A binder for this site on ATP synthase subunit delta, from an Acidobacteriota bacterium, has to satisfy different kinds of chemistry at once. The largely helical surface offers a patch of nonpolar side chains, bordered by amides and by charges of both signs. Covering the patch must not cost its polar neighbours their water without compensation. All structures here are computer models, and every effect on binding is predicted from those modelled interfaces rather than measured.

Target sequence: MSVATIANRYARALADVIVTKGETKEVAAELTQFVTLMDGHAQLRDVFASPVIAVERKRGVLKELLARLSLRQTSQNFLQLLLENHRLHQLDAMNQALSRELDVRSNVVEAEVTTARVIDDQEQKLLLDQLKQATGKDVRLQFKVDDAIIGGVVTRIGSKIYDGSIKNQLAQMKQRLMQN

Starting binder, a 73-residue minibinder: EKLKKVLKMLYRQADEILINGGNAEDIYNYFKMAIRIFLEELEDDDEDEEEIEEAKKILESILKIVKELANLQ

Structure prediction before any mutation:
Amino acid sequence: MSVATIANRYARALADVIVTKGETKEVAAELTQFVTLMDGHAQLRDVFASPVIAVERKRGVLKELLARLSLRQTSQNFLQLLLENHRLHQLDAMNQALSRELDVRSNVVEAEVTTARVIDDQEQKLLLDQLKQATGKDVRLQFKVDDAIIGGVVTRIGSKIYDGSIKNQLAQMKQRLMQN
Amino acid sequence: EKLKKVLKMLYRQADEILINGGNAEDIYNYFKMAIRIFLEELEDDDEDEEEIEEAKKILESILKIVKELANLQ
Repeated sequence: MSVATIANRYARALADVIVTKGETKEVAAELTQFVTLMDGHAQLRDVFASPVIAVERKRGVLKELLARLSLRQTSQNFLQLLLENHRLHQLDAMNQALSRELDVRSNVVEAEVTTARVIDDQEQKLLLDQLKQATGKDVRLQFKVDDAIIGGVVTRIGSKIYDGSIKNQLAQMKQRLMQN
Repeated sequence: EKLKKVLKMLYRQADEILINGGNAEDIYNYFKMAIRIFLEELEDDDEDEEEIEEAKKILESILKIVKELANLQ
């Protein structure tokens, strides 16, 4: 069974709990914090991944880390569950699967926006608001800069690619909405 | 067997949650996650359907008891 399939299983189980408790943003942020901790300390990842280190020692290491991090009980529970099932070293895969699962539940779509130049915070907010109006969904933006693009902005939502000026594309969408 | 191992894991974490100041709701939420994952993995491992149903009945009964305890808090 693939790491991705297993990660989806854990993500769905966690999503059920945190959506019901209203803890989705907080738990997602805390899991990202723990991933960052392990990425900065390769020895920690190696400890949790090692088949020759007794689980009792791994529990001690995790308990010490949790005592220092002030995480919510839900986050601590999930990390402990991953440890007991020998999956804590795969936390990044779990966190990525969780983000996708929460997007599905909240009707959020991911948009990849490629521009010829870096755009500032005001331009990002304007684009976000316009994409939300055009799609009727909450949008999470990922920005890329590619100076090989000739004019305008390329936006990818799912398999669809929008090439051309954002102003022109949004004007066309506005005209369609007003005619209906 | 696998059922005994998961039960030991559940009770260990329940004790840890209480020691850390958690409550029955925290225990219920942990049990819910752990039991769901265990049963899904048991189905993937080509286990006997009778064994899966027996484990499911036991674990769901435990989950119901913990849920009732959480409602009392």

The binder's second helix lays Tyr30, Met33 and Ile37 across the patch, while its first helix reaches toward the target's Arg59, Gln80 and Glu84. Each mutant is built on and compared with the working design, the best sequence up to that point.

The mutant p.Ile37Trp/p.Glu41Trp is predicted to weaken binding severely. Binder Ile37 normally rests against the target's Arg9, Tyr10 and Ala13, with Glu41 also beside Arg9. The mutant yields no reliable bound structure, so crowding by the indole rings is only a plausible explanation.

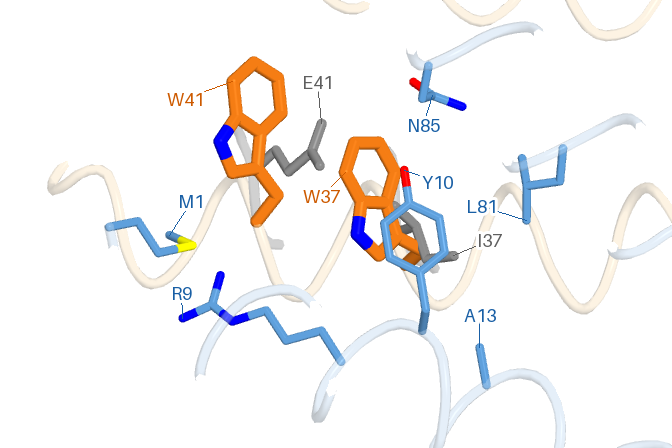
The p.Ile37Trp/p.Glu41Trp edits near target Arg9, Tyr10 and Ala13, with old side chains gray, new ones orange and target residues blue. Only one of the repeated predictions is pictured each time, with dashes for its possible hydrogen bonds; some don't hold up in repeat predictions, and the text doesn't count them.

The edit p.Tyr11Arg is predicted to strengthen binding, and it enters the working design. Neither side chain at this first-helix position keeps in touch with the target, so contacts do not explain the gain.

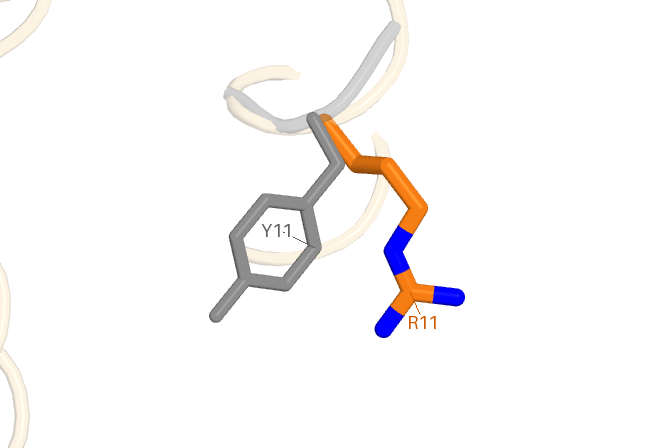
The p.Tyr11Arg edit, with no target residue near enough to draw.

With p.Ile17Tyr/p.Tyr30Gln, predicted binding diminishes sharply. Binder Ile17 had leaned on the target's Gln73 and Asn77, and Tyr30 on Asn77 and Leu81. No dependable model of the complex emerges, and either edit could be responsible.

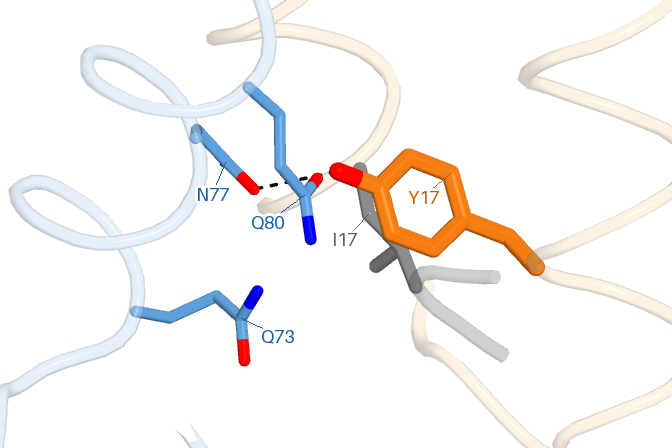
The p.Ile17Tyr edit beside target Gln73, Asn77 and Gln80.

The combination p.Glu25Val/p.Tyr30Trp/p.Met33Val is predicted to weaken binding greatly. Binder Met33 reaches the target's Ala13, Leu14, Val17, Asn77 and Phe78, whereas the short, branched valine meets only Ala13 and Val17. Trp30 picks up Phe78, Val25 makes no lasting contact, and binder Glu16 loses its salt bridge to target Lys63. An underfilled patch is a likely cause, though the edits cannot be separated.

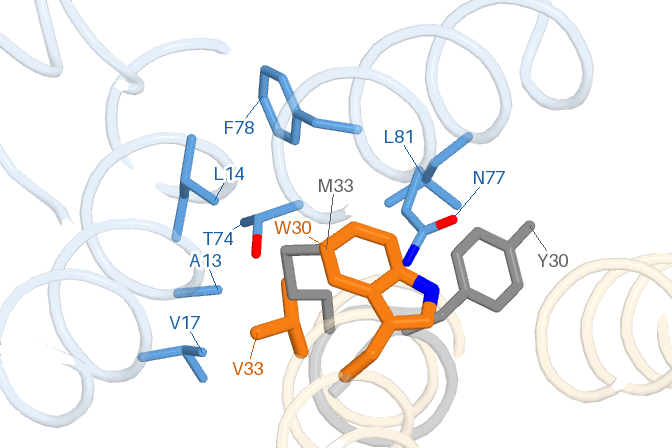
The p.Tyr30Trp/p.Met33Val edits among target Ala13, Leu14, Val17, Asn77, Phe78 and Leu81.

On its own, p.Met33Tyr is predicted to diminish binding drastically. The tyrosine keeps methionine's partners, adds target Leu81, and hydrogen-bonds to the backbone of Thr74 and Phe78. Binder Asp26, however, loses its backbone hydrogen bond with target Asn77. A rigid ring may force adjustments that a flexible thioether chain avoids, and burying a hydroxyl costs hydration. More contact need not mean a better fit.

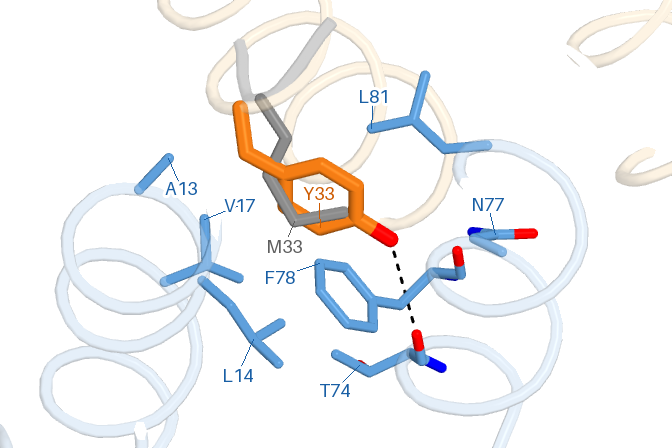
The p.Met33Tyr edit surrounded by target Leu14, Val17, Thr74, Asn77, Phe78 and Leu81.

Binding is predicted to weaken with p.Glu25Tyr/p.Ala34Gln/p.Glu41Arg. Binder Gln34 lies against target Leu81 and hydrogen-bonds to Asn85, while Tyr25 finds no partner. Arg41 only grazes target Arg9, and binder Ile37 slips off Ala13. Repulsion between the arginines may contribute, outweighing the new hydrogen bond.

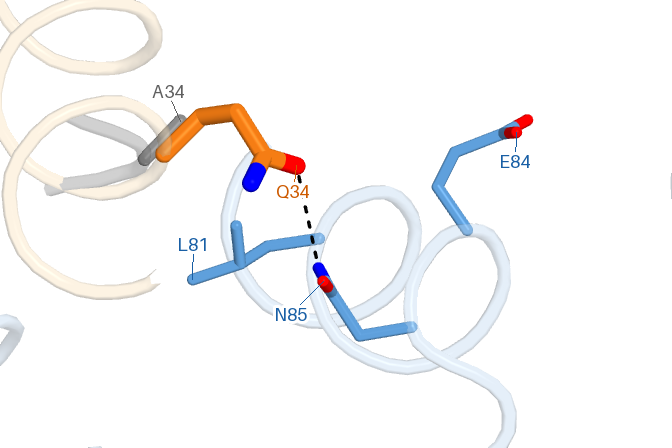
The p.Ala34Gln edit near target Leu81, Glu84 and Asn85.

The mutant p.Lys5Arg/p.Arg12Tyr/p.Tyr30Gln is predicted to diminish binding heavily. Binder position 5 stays clear of the target, and Tyr12 still touches target Arg59 and Glu84 but cannot keep arginine's salt bridge to the latter. Gln30 hydrogen-bonds to the backbone of target Asn77 yet gives up Leu81, and binder Asp26 lets go of Gln73 and Asn77. Both mutants carrying Gln30 fare badly, suggesting that an amide is a poor substitute for this ring.

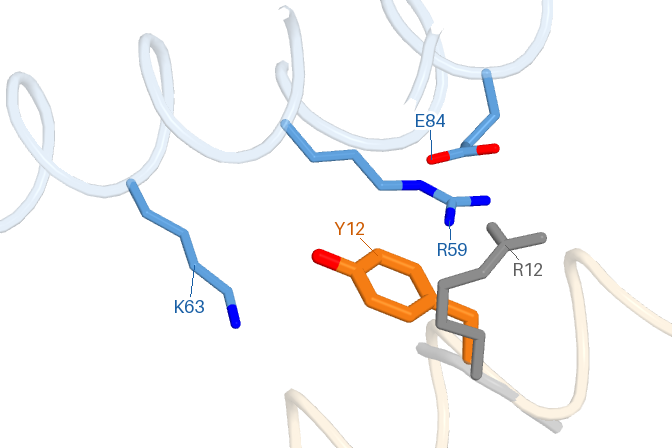
The p.Arg12Tyr edit facing target Arg59, Lys63 and Glu84.

Together, p.Gln13Val/p.Asn29Ser are predicted to boost binding, and both join the working design. Binder Gln13 had hydrogen-bonded to target Asn77; valine instead sits against Gln80 and Glu84. Ser29 only brushes target Val17, which asparagine contacted more fully. Binder Tyr30 gains Gln80, although the Glu16 bridge to Lys63 disappears. Smaller side chains may let the helices settle more comfortably, but neither edit can claim the credit alone.

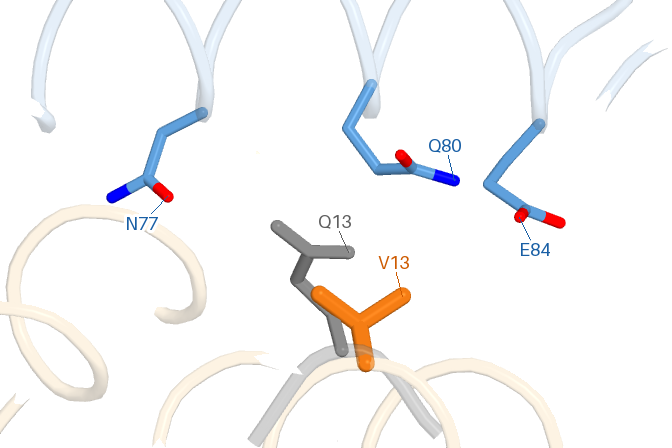
The p.Gln13Val edit next to target Asn77, Gln80 and Glu84.

For p.Arg12Ala/p.Glu41His/p.Asp44Thr, the prediction is a steep weakening of binding. The edits remove the salt bridge from binder Arg12 to target Glu84, along with Glu41 and Asp44, acids that attend target Arg9. No trustworthy binding arrangement is found, perhaps because charge pairing is stripped from both sides of the patch at once.

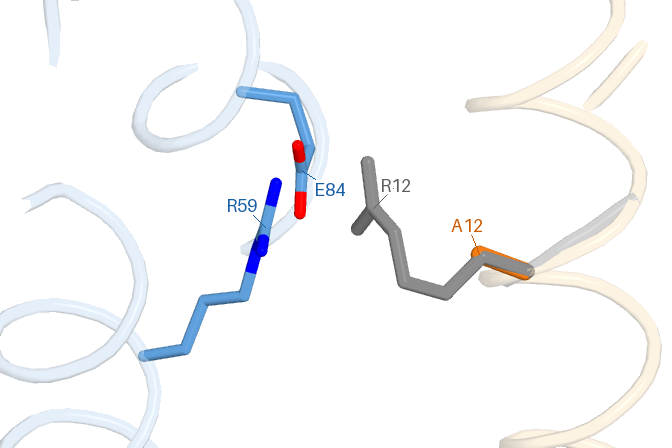
The p.Arg12Ala edit, laid onto the earlier design's pose, with target Arg59 and Glu84.

The chemically conservative pair p.Lys32Arg/p.Met33Leu is predicted to diminish binding greatly. Binder Arg32 makes fuller contact with target Val17 than lysine did, but Leu33 retains only Ala13 and Val17, abandoning Leu14, Asn77 and Phe78. The echo of valine suggests that branched side chains lack the reach needed here, however hydrophobic they are.

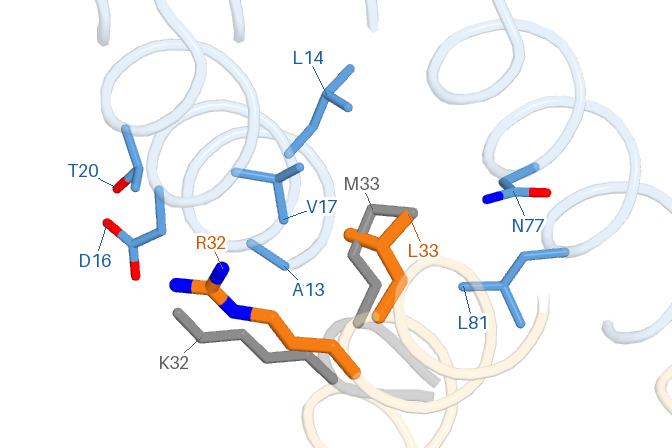
The p.Lys32Arg/p.Met33Leu edits near target Ala13, Leu14, Val17 and Asn77.

Adding a methyl group through p.Gly22Ala is predicted to weaken binding dramatically. The alanine, in the loop between the binder's first and second helices, touches target Gln73, and binder Asp26 pairs with Lys21. But binder Val13 loses Gln80 and Glu84, and Arg36 comes close to the like charge of target Arg105. Glycine may permit a turn that alanine strains, shifting the helices it connects.

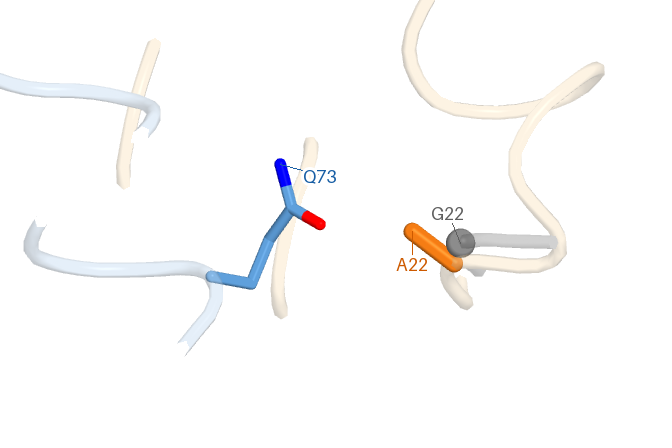
The p.Gly22Ala edit beside target Gln73.

The mutant p.Arg12Tyr/p.Glu40Tyr is predicted to leave binding essentially unchanged, and the working design stays as it is. The rings lie against target Arg59 and Arg9 respectively, while the former salt bridges to Glu84 and Arg9 are lost. Aromatic contact with arginine may compensate, as may the restored bridge from binder Glu16 to target Lys63. Tyr12 thus seems tolerable, pointing further toward Gln30 in the earlier mutant that carried both.

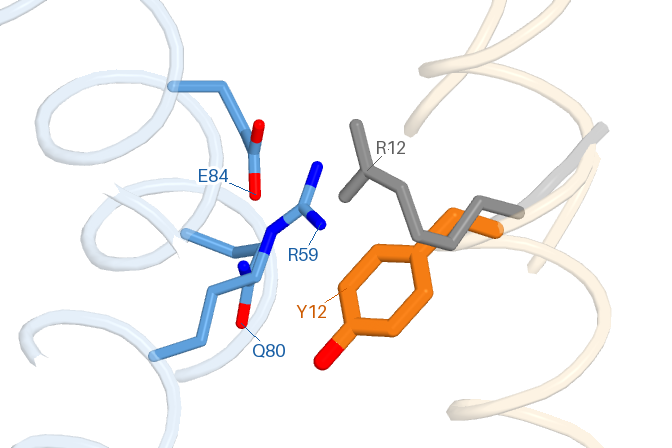
The p.Arg12Tyr edit with target Arg59, Gln80 and Glu84.

A large drop in binding is predicted for p.Val13Leu/p.Glu16Pro. Binder Leu13 keeps target Glu84 but loses Gln80, which Pro16 merely skims, as glutamate did. Binder Tyr30 also loses Gln80, and Met33 loses Asn77. Proline lacks the backbone NH that a helix needs and may distort the first helix, although leucine's extra bulk could also matter.

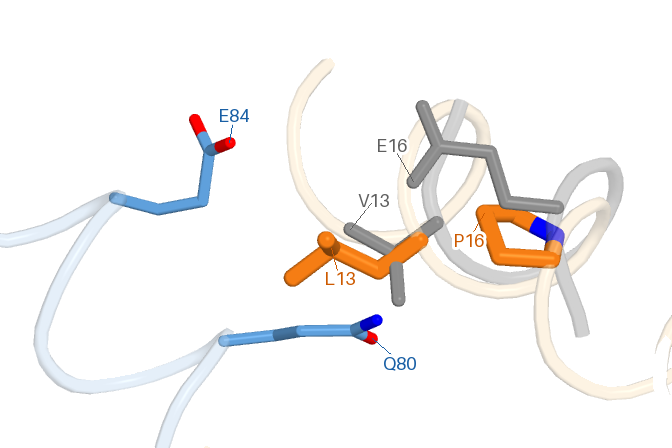
The p.Val13Leu/p.Glu16Pro edits opposite target Gln80 and Glu84.

The edits p.Arg12Glu/p.Glu16Gln are predicted to diminish binding. Binder Glu12 turns an awkward proximity to target Arg59 into a salt bridge, but forfeits the bridge to Glu84, whose charge it now shares. Gln16 has no stable partner. Between opposite target charges, reversing the binder's charge may simply move the conflict.

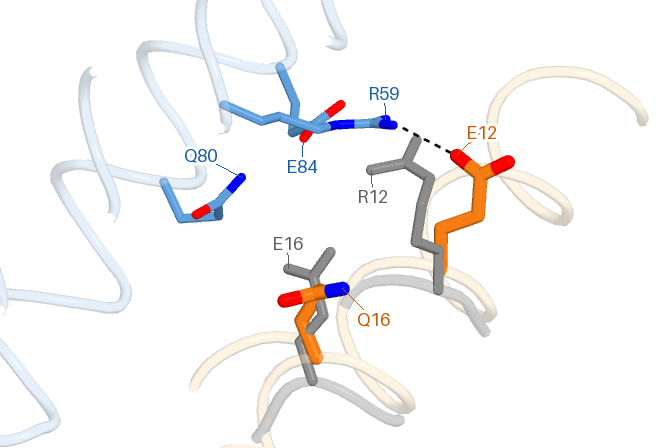
The p.Arg12Glu/p.Glu16Gln edits near target Arg59, Gln80 and Glu84.

With p.Glu1Ser/p.Glu41Asp/p.Glu54Arg, binding is predicted to strengthen, and all three edits are kept. Binder Asp41 forms a salt bridge with target Arg9, which the longer glutamate only lay against. Ser1 and the third helix's Arg54 stay off the interface. A better-placed carboxylate is the visible explanation, though the remote edits may contribute.

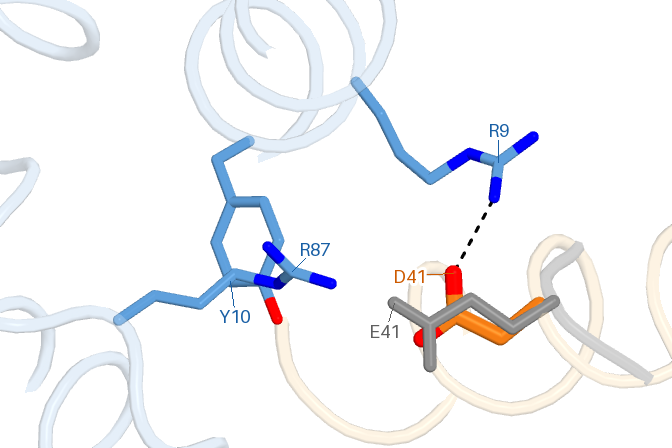
The p.Glu41Asp edit near target Arg9, Tyr10 and Arg87.

This mutant is the best design overall. It carries p.Glu1Ser/p.Tyr11Arg/p.Gln13Val/p.Asn29Ser/p.Glu41Asp/p.Glu54Arg, has a confidently modelled interface, and is predicted to bind far more strongly than the starting binder.

Final sequence: SKLKKVLKMLRRVADEILINGGNAEDIYSYFKMAIRIFLEDLEDDDEDEEEIERAKKILESILKIVKELANLQ

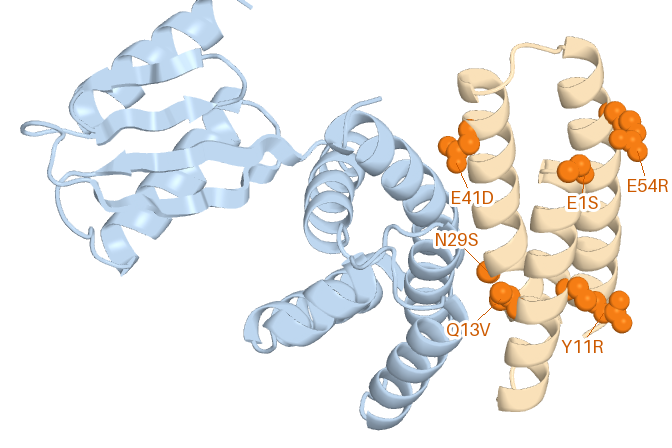
The final complex, with the target pale blue, the binder pale orange and side chains that differ from the start as orange spheres.

The predictions favor a closely fitted nonpolar centre. Binder position 33 suits long, flexible methionine, which spans target Ala13, Leu14, Val17 and Phe78. Beside it, the best design keeps Tyr30 over target Asn77, Gln80 and Leu81, and Ile37 over Arg9, Tyr10 and Ala13. Small residues at binder positions 13 and 29 do well together, and the loop prefers Gly22 to alanine.

Around that centre, the models favor binder Glu40, Asp41 and Asp44 converging on target Arg9, binder Arg36 paired with target Asp16, binder Arg12 paired with target Glu84, and binder Asp26 holding Asn77. Tyrosines at 12 and 40 are tolerated together but bring no predicted gain. The choices to avoid, mostly judged in combination, are branched or aromatic residues at 33, glutamine at 30, tryptophans at 37 and 41, a positive charge facing Arg9, and proline in the first helix.